# Antibody substitutions against sulfur carrier protein ThiS

Target, ThiS from Flavobacteriaceae: MIKIQVNDSFLEIRENTNIIQVLEQLKSPIDGVAIAINNTIIPRNLWDKMKFTNNDNVLIIQATQGG

Starting Fv, numbered sequentially along its heavy (H:) and light (L:) chains: VH: EVQLVESGGGLVQPGGSLRLSCAASGFLFNFYDMNWVRQAPGKGLEWVGEIKPKAGGSTTHYAESVKGRFTISRDDSKNSLYLQMNSLKTEDTAVYYCARAPKKNVAPNIRIRTEMPWGQGTTVTVSS VL: DIVMTQTPLSLSVTPGQPASISCKSSQSLLNSYGYTYLNWVLQKPGQSPQRLIYEVSYRSSGVPDRFSGSGSGTDFTLKISRVEAEDVGVYYCMQSLRLLTFGQGTKLEIK

All structures and outcomes here are computed predictions, untested by experiment.

## CDR-H1, CDR-H2 and the CDR-H3 backbone

Mutant 1. What happens with L to F at position H:28 and R to K at position H:111?

Result: Predicted binding is weaker, so the starting design stays. H:L28 rests against target I60 and Q62, while H:R111 pairs its backbone with target E12. The mutant cannot be placed reliably, leaving either substitution a possible cause.

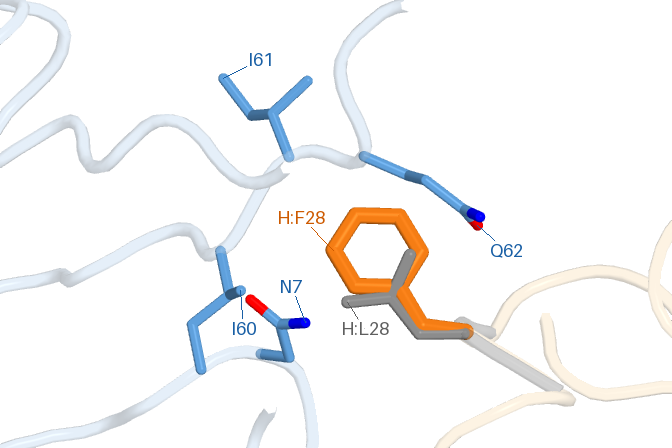
L to F at position H:28, overlaid on the earlier pose near target I60 and Q62 (old side chain gray, new orange, target blue). Each close-up shows one of several predicted models, with close polar atoms joined by dashes; the discussion ignores those that don't recur across predictions.

Mutant 2. How does F to D at position H:31 fare?

Result: It is expected to reduce affinity and is dropped. H:F31 covers target S28, P29 and I60. No dependable structure emerges for the mutant, but a short, charged side chain probably suits this largely nonpolar patch poorly.

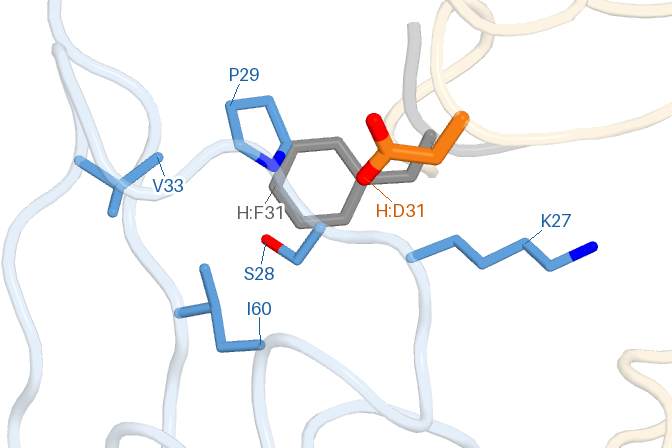
F to D at position H:31, beside target S28, P29 and I60.

Mutant 3. What about G to D at position H:56 with R to K at position H:111?

Result: This is a better predicted binder and becomes the best design so far. H:D56 forms a salt bridge with target K27, where glycine had no lasting contact. H:K111 keeps the backbone hydrogen bond to target E12 without arginine's packing. Elsewhere, H:N109 gains a backbone bond to target R14, H:I110 reaches target T17, and H:Y32 loses its bond to target D8.

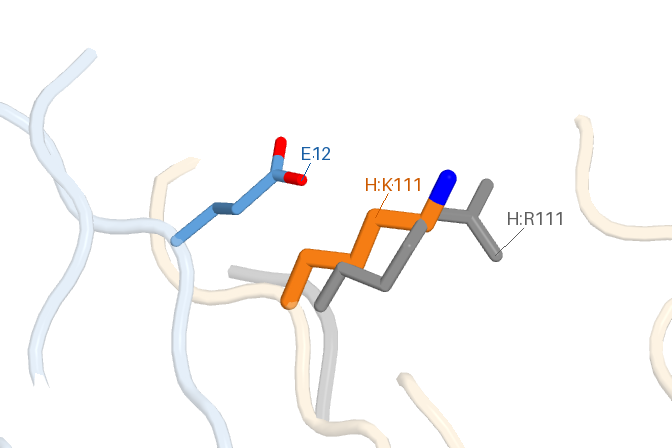
R to K at position H:111, beside target E12.

## Along CDR-H3

Mutant 4. What does N to D at position H:109 do?

Result: Predicted binding is about the same, and the substitution is not kept. Aspartate gains a salt bridge with target R14, but the backbone bond to that residue disappears, as does the contact of H:I110 with target T17. These changes may cancel.

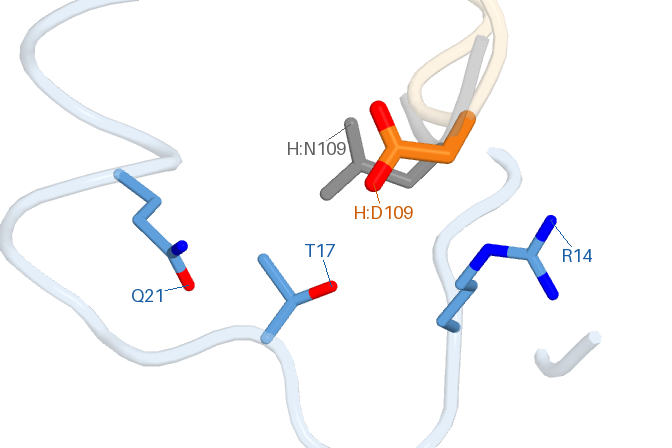
N to D at position H:109, with target R14, T17 and Q21.

Mutant 5. What follows from K to L at position H:103 with A to S at position H:107?

Result: Expected affinity hardly changes, so the pair is set aside. Leucine cannot reproduce lysine's hydrogen bond to the target L26 backbone and only grazes target S9 and L26. Serine, like alanine, just brushes target Q25. H:N109 gains a hydrogen bond to target R14, while H:I112 loses contact with target L26.

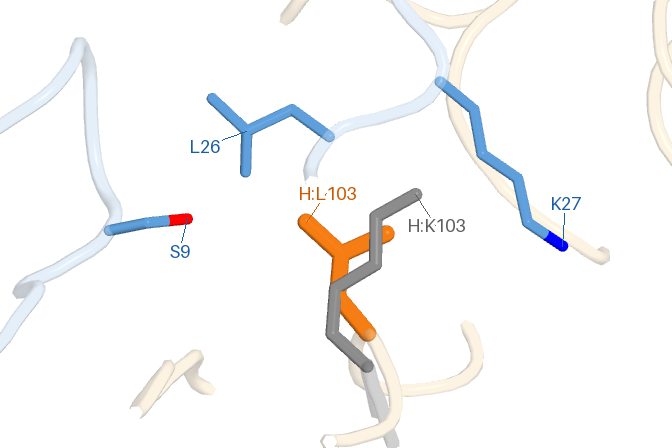
K to L at position H:103, with target S9, L26 and K27.

Mutant 6. How does the complex respond to A to L at position H:107?

Result: The substitution is predicted to destabilize it greatly and is discarded. H:A107 hardly meets target Q25, and the mutant has no reliable placement, so contacts do not explain the loss. Leucine may crowd the site or alter the loop's shape.

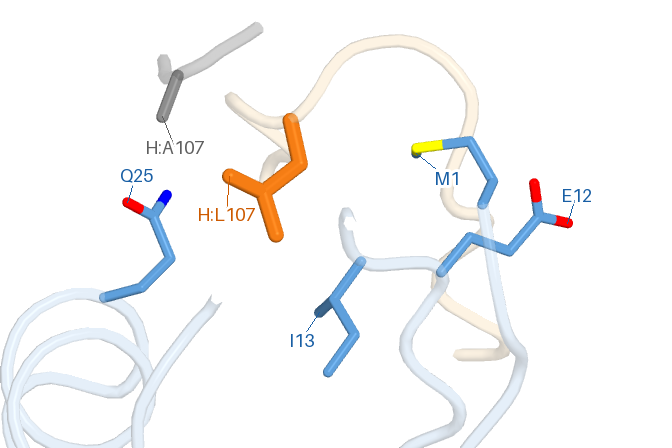
A to L at position H:107, overlaid on the earlier pose near target I13 and Q25.

Mutant 7. What is the effect of K to D at position H:111?

Result: Predicted binding is far weaker, and lysine stays. H:K111 pairs with the backbone of target E12. The mutant's arrangement is uncertain, but aspartate could repel that glutamate and generally disfavors the extended shape needed for strand pairing.

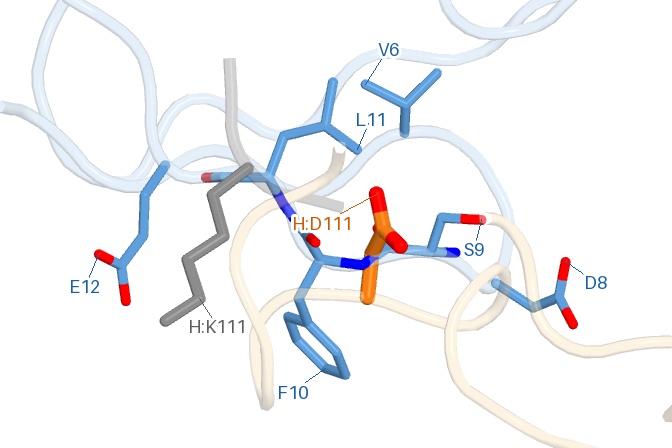
K to D at position H:111, overlaid on the earlier pose near target F10, L11 and E12.

Mutant 8. How does K to R at position H:103 combine with N to D at position H:109?

Result: The pair is expected to enhance affinity, and both are carried forward. H:R103 preserves lysine's packing and hydrogen bond at target L26. H:D109 now holds target R14 by both a salt bridge and a backbone bond. H:D33 gains a salt bridge with target K27, although H:I110 loses contact with target L11. Since H:D109 alone makes little difference, arginine appears to contribute, either independently or together with it.

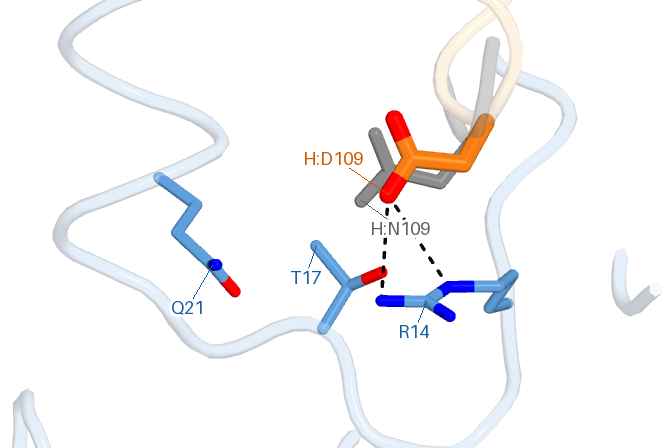
N to D at position H:109, beside target R14, T17 and Q21.

Mutant 9. What happens on reverting K to R at position H:111?

Result: Predicted affinity is essentially unchanged, so lysine remains. Both residues make the backbone bond to target E12, though with arginine H:Y32 loses a hydrogen bond to target S9. The tie suggests that H:F28 drives the outcome of mutant 1 and H:D56 that of mutant 3, although the backgrounds differ.

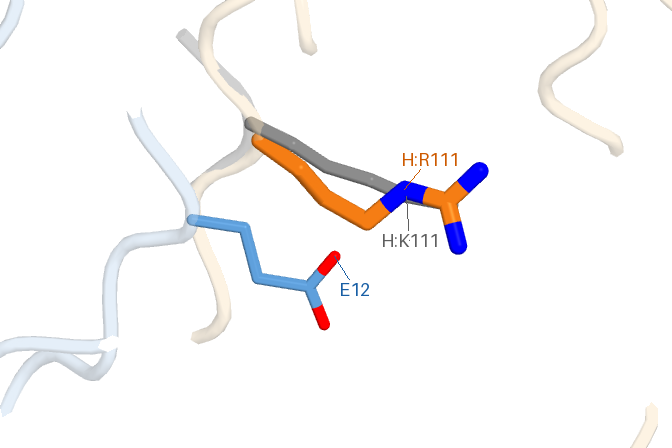
K to R at position H:111, beside target E12.

Mutant 10. What comes of N to Y at position H:30 with D to W at position H:109?

Result: This is a much poorer predicted binder and is dropped. H:N30 hydrogen-bonds to target Q62, and H:D109 pairs with the charge of target R14. Bulky aromatics may disrupt either polar contact, but the mutant gives no trustworthy structure and the effects cannot be separated.

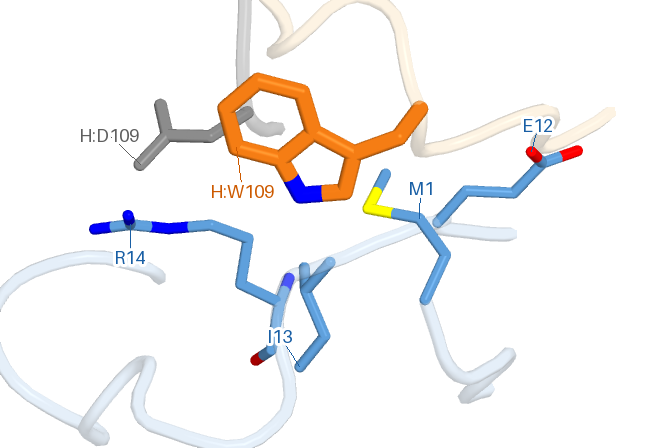
D to W at position H:109, overlaid on the earlier pose near target I13 and R14.

Mutant 11. What does A to S at position H:107 do alone?

Result: It is predicted to stabilize the complex and joins the best design so far. Serine still only skims target Q25, so its own contacts do not explain the gain, but H:I110 regains target L11. A subtle loop adjustment is plausible. It may depend on context, since mutant 5 contains this serine without benefit.

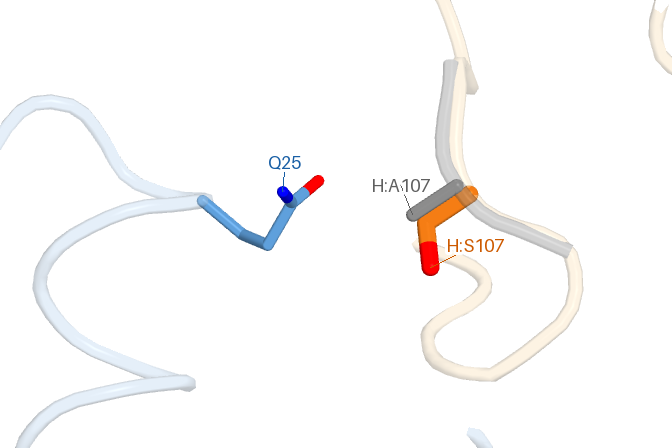
A to S at position H:107, beside target Q25.

## The CDR-H3 isoleucines and CDR-H1

Mutant 12. How does N to G at position H:30 fare with I to V at position H:110?

Result: The pair is expected to reduce affinity sharply and is not kept. Glycine loses the hydrogen bond to target Q62, and H:L28 also loses touch with that residue. Valine retains target L11, I13 and Q25 but, being one carbon smaller, no longer reaches target T17 and Q21.

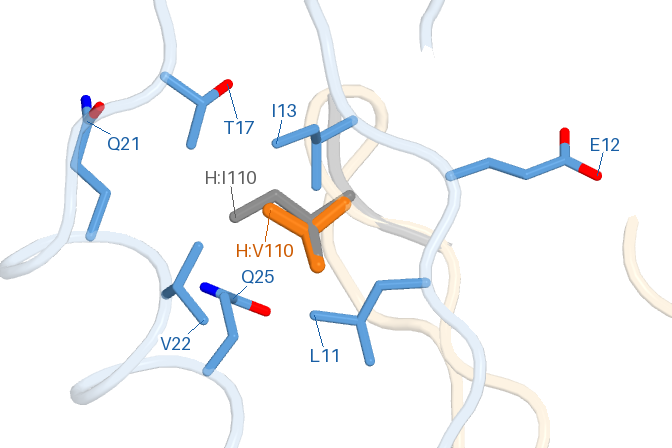
I to V at position H:110, among target L11, I13, T17, Q21 and Q25.

Mutant 13. What about I to S at position H:112 with R to Q at position H:113?

Result: Predicted binding is much weaker, and both are discarded. H:I112 lies against target L11, Q25 and L26, while H:R113 makes a backbone bond to target F10 and a salt bridge with target E12. The mutant's binding mode is unresolved; lost hydrophobic bulk, lost charge or both could be responsible.

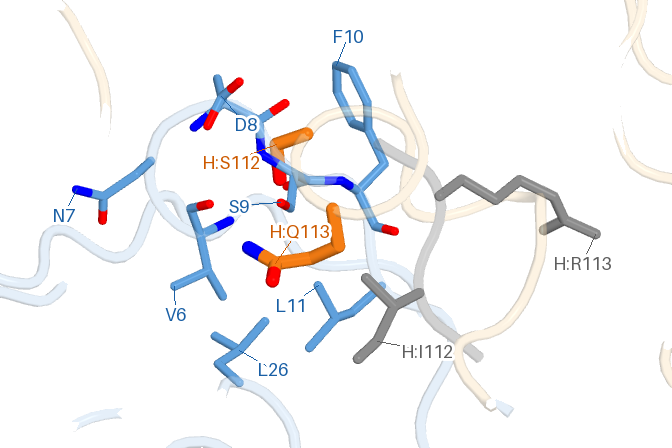
I to S at position H:112 and R to Q at position H:113, overlaid on the earlier pose near target F10, L11 and L26.

Mutant 14. What follows from N to Q at position H:30 with I to L at position H:110?

Result: The pair is predicted to destabilize the complex severely and is dropped. No convincing pose is found. Glutamine lengthens the side chain that bonds to target Q62, and leucine moves the branch point beside target L11 and I13. Both preserve chemical character, suggesting that shape matters at one or both sites.

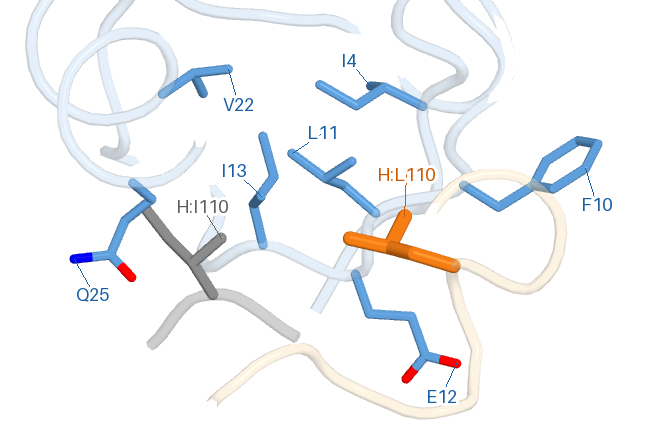
I to L at position H:110, overlaid on the earlier pose near target L11, I13 and Q25.

Mutant 15. What is the effect of Y to N at position H:32 with I to D at position H:110?

Result: This is a far poorer predicted binder, and neither is retained. Asparagine may be too short to replace tyrosine's hydrogen bond to target S9, and aspartate would put a charge against nonpolar target L11 and I13. Both explanations are tentative, as the mutant cannot be positioned with confidence.

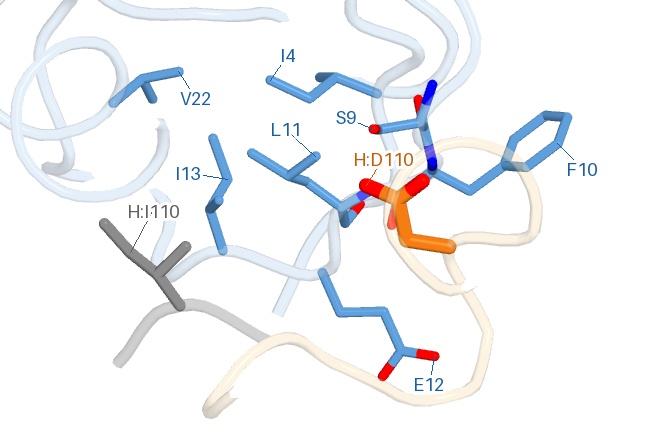
I to D at position H:110, overlaid on the earlier pose near target L11, I13 and V22.

Mutant 16. How does F to M at position H:27 compare?

Result: Predicted binding stays level, and phenylalanine remains. H:F27 only grazes target D8 and methionine makes no persistent contact, so this position seems to contribute little directly.

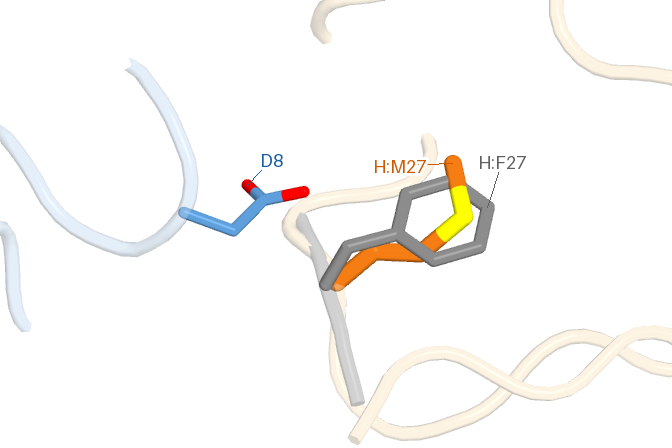
F to M at position H:27, near target D8.

Mutant 17. What does I to V at position H:110 do alone?

Result: It is expected to reduce affinity, so isoleucine stays. Valine again keeps target L11, I13 and Q25 while giving up target T17 and Q21, which probably explains the decline. The larger loss in mutant 12 implies an additional cost from glycine at H:30.

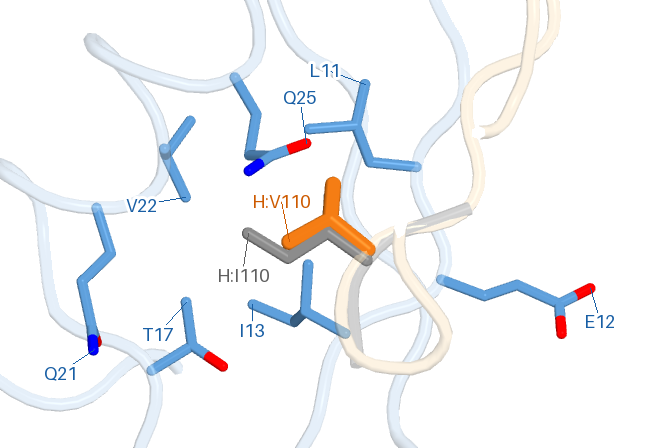
I to V at position H:110, with target L11, I13, T17, Q21 and Q25.

## Around target K27 and R14

Mutant 18. What happens with D to Y at position H:56 and D to Q at position H:109?

Result: Predicted binding is weaker, and both aspartates stay. Tyrosine leans on target K27, while glutamine keeps the packing and backbone bond at target R14 and adds hydrogen bonds to target N16 and T17. H:I110 also picks up target V22. These contacts apparently fail to make up for the lost salt bridges, though neither substitution is tested alone.

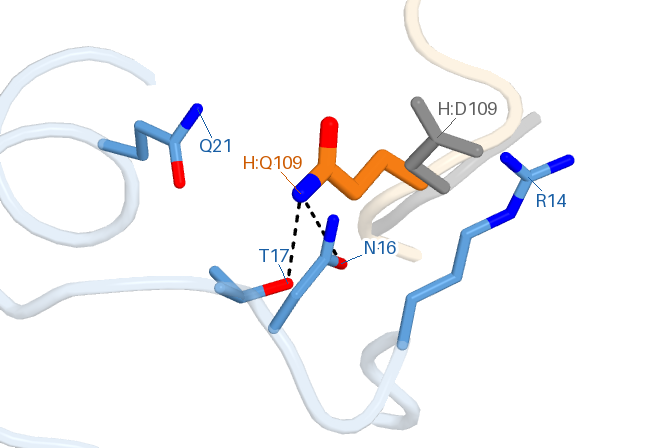
D to Q at position H:109, with target R14, N16, T17 and Q21.

## The whole interface

The best design overall is mutant 11: VH: EVQLVESGGGLVQPGGSLRLSCAASGFLFNFYDMNWVRQAPGKGLEWVGEIKPKADGSTTHYAESVKGRFTISRDDSKNSLYLQMNSLKTEDTAVYYCARAPRKNVSPDIKIRTEMPWGQGTTVTVSS VL: DIVMTQTPLSLSVTPGQPASISCKSSQSLLNSYGYTYLNWVLQKPGQSPQRLIYEVSYRSSGVPDRFSGSGSGTDFTLKISRVEAEDVGVYYCMQSLRLLTFGQGTKLEIK

It carries H:D56, H:R103, H:S107, H:D109 and H:K111. Its predicted binding is far stronger than the starting design's, and its interface is modelled with moderate confidence.

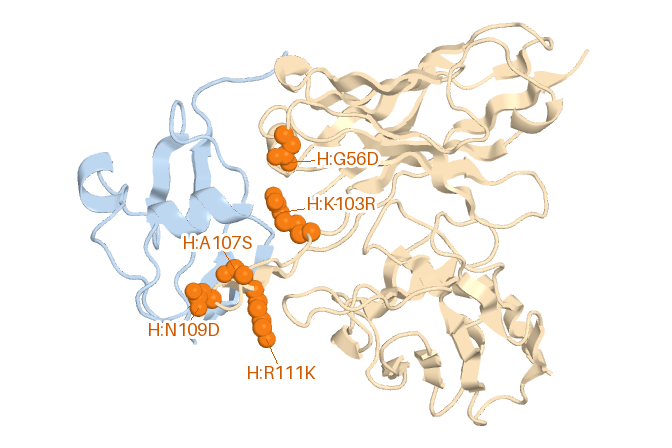
The final complex, with the target pale blue, the binder pale orange and side chains that differ from the start as orange spheres.

The predictions favor a heavy-chain interface in which CDR-H3 pairs its backbone with target F10, E12 and R14. Isoleucines at H:110 and H:112 cover the patch around target L11, I13, Q25 and L26, while H:L28 and H:F31 supply nonpolar packing near target I60.

Around this core, they favor complementary charges: aspartates at H:56 and H:109 for target K27 and R14, and arginines at H:113 and the unvaried H:100 for target E12 and D8. H:R103, H:N30 and H:Y32 offer hydrogen bonds to target L26, Q62 and S9. Lysine or arginine suits H:111, and H:107 does best with a small residue, here serine.

The predictions disfavor aspartate at H:31 or H:111, leucine at H:107 and valine at H:110. Paired substitutions also caution, less directly, against enlarging H:28, replacing H:N30, making either isoleucine polar or removing the salt bridges.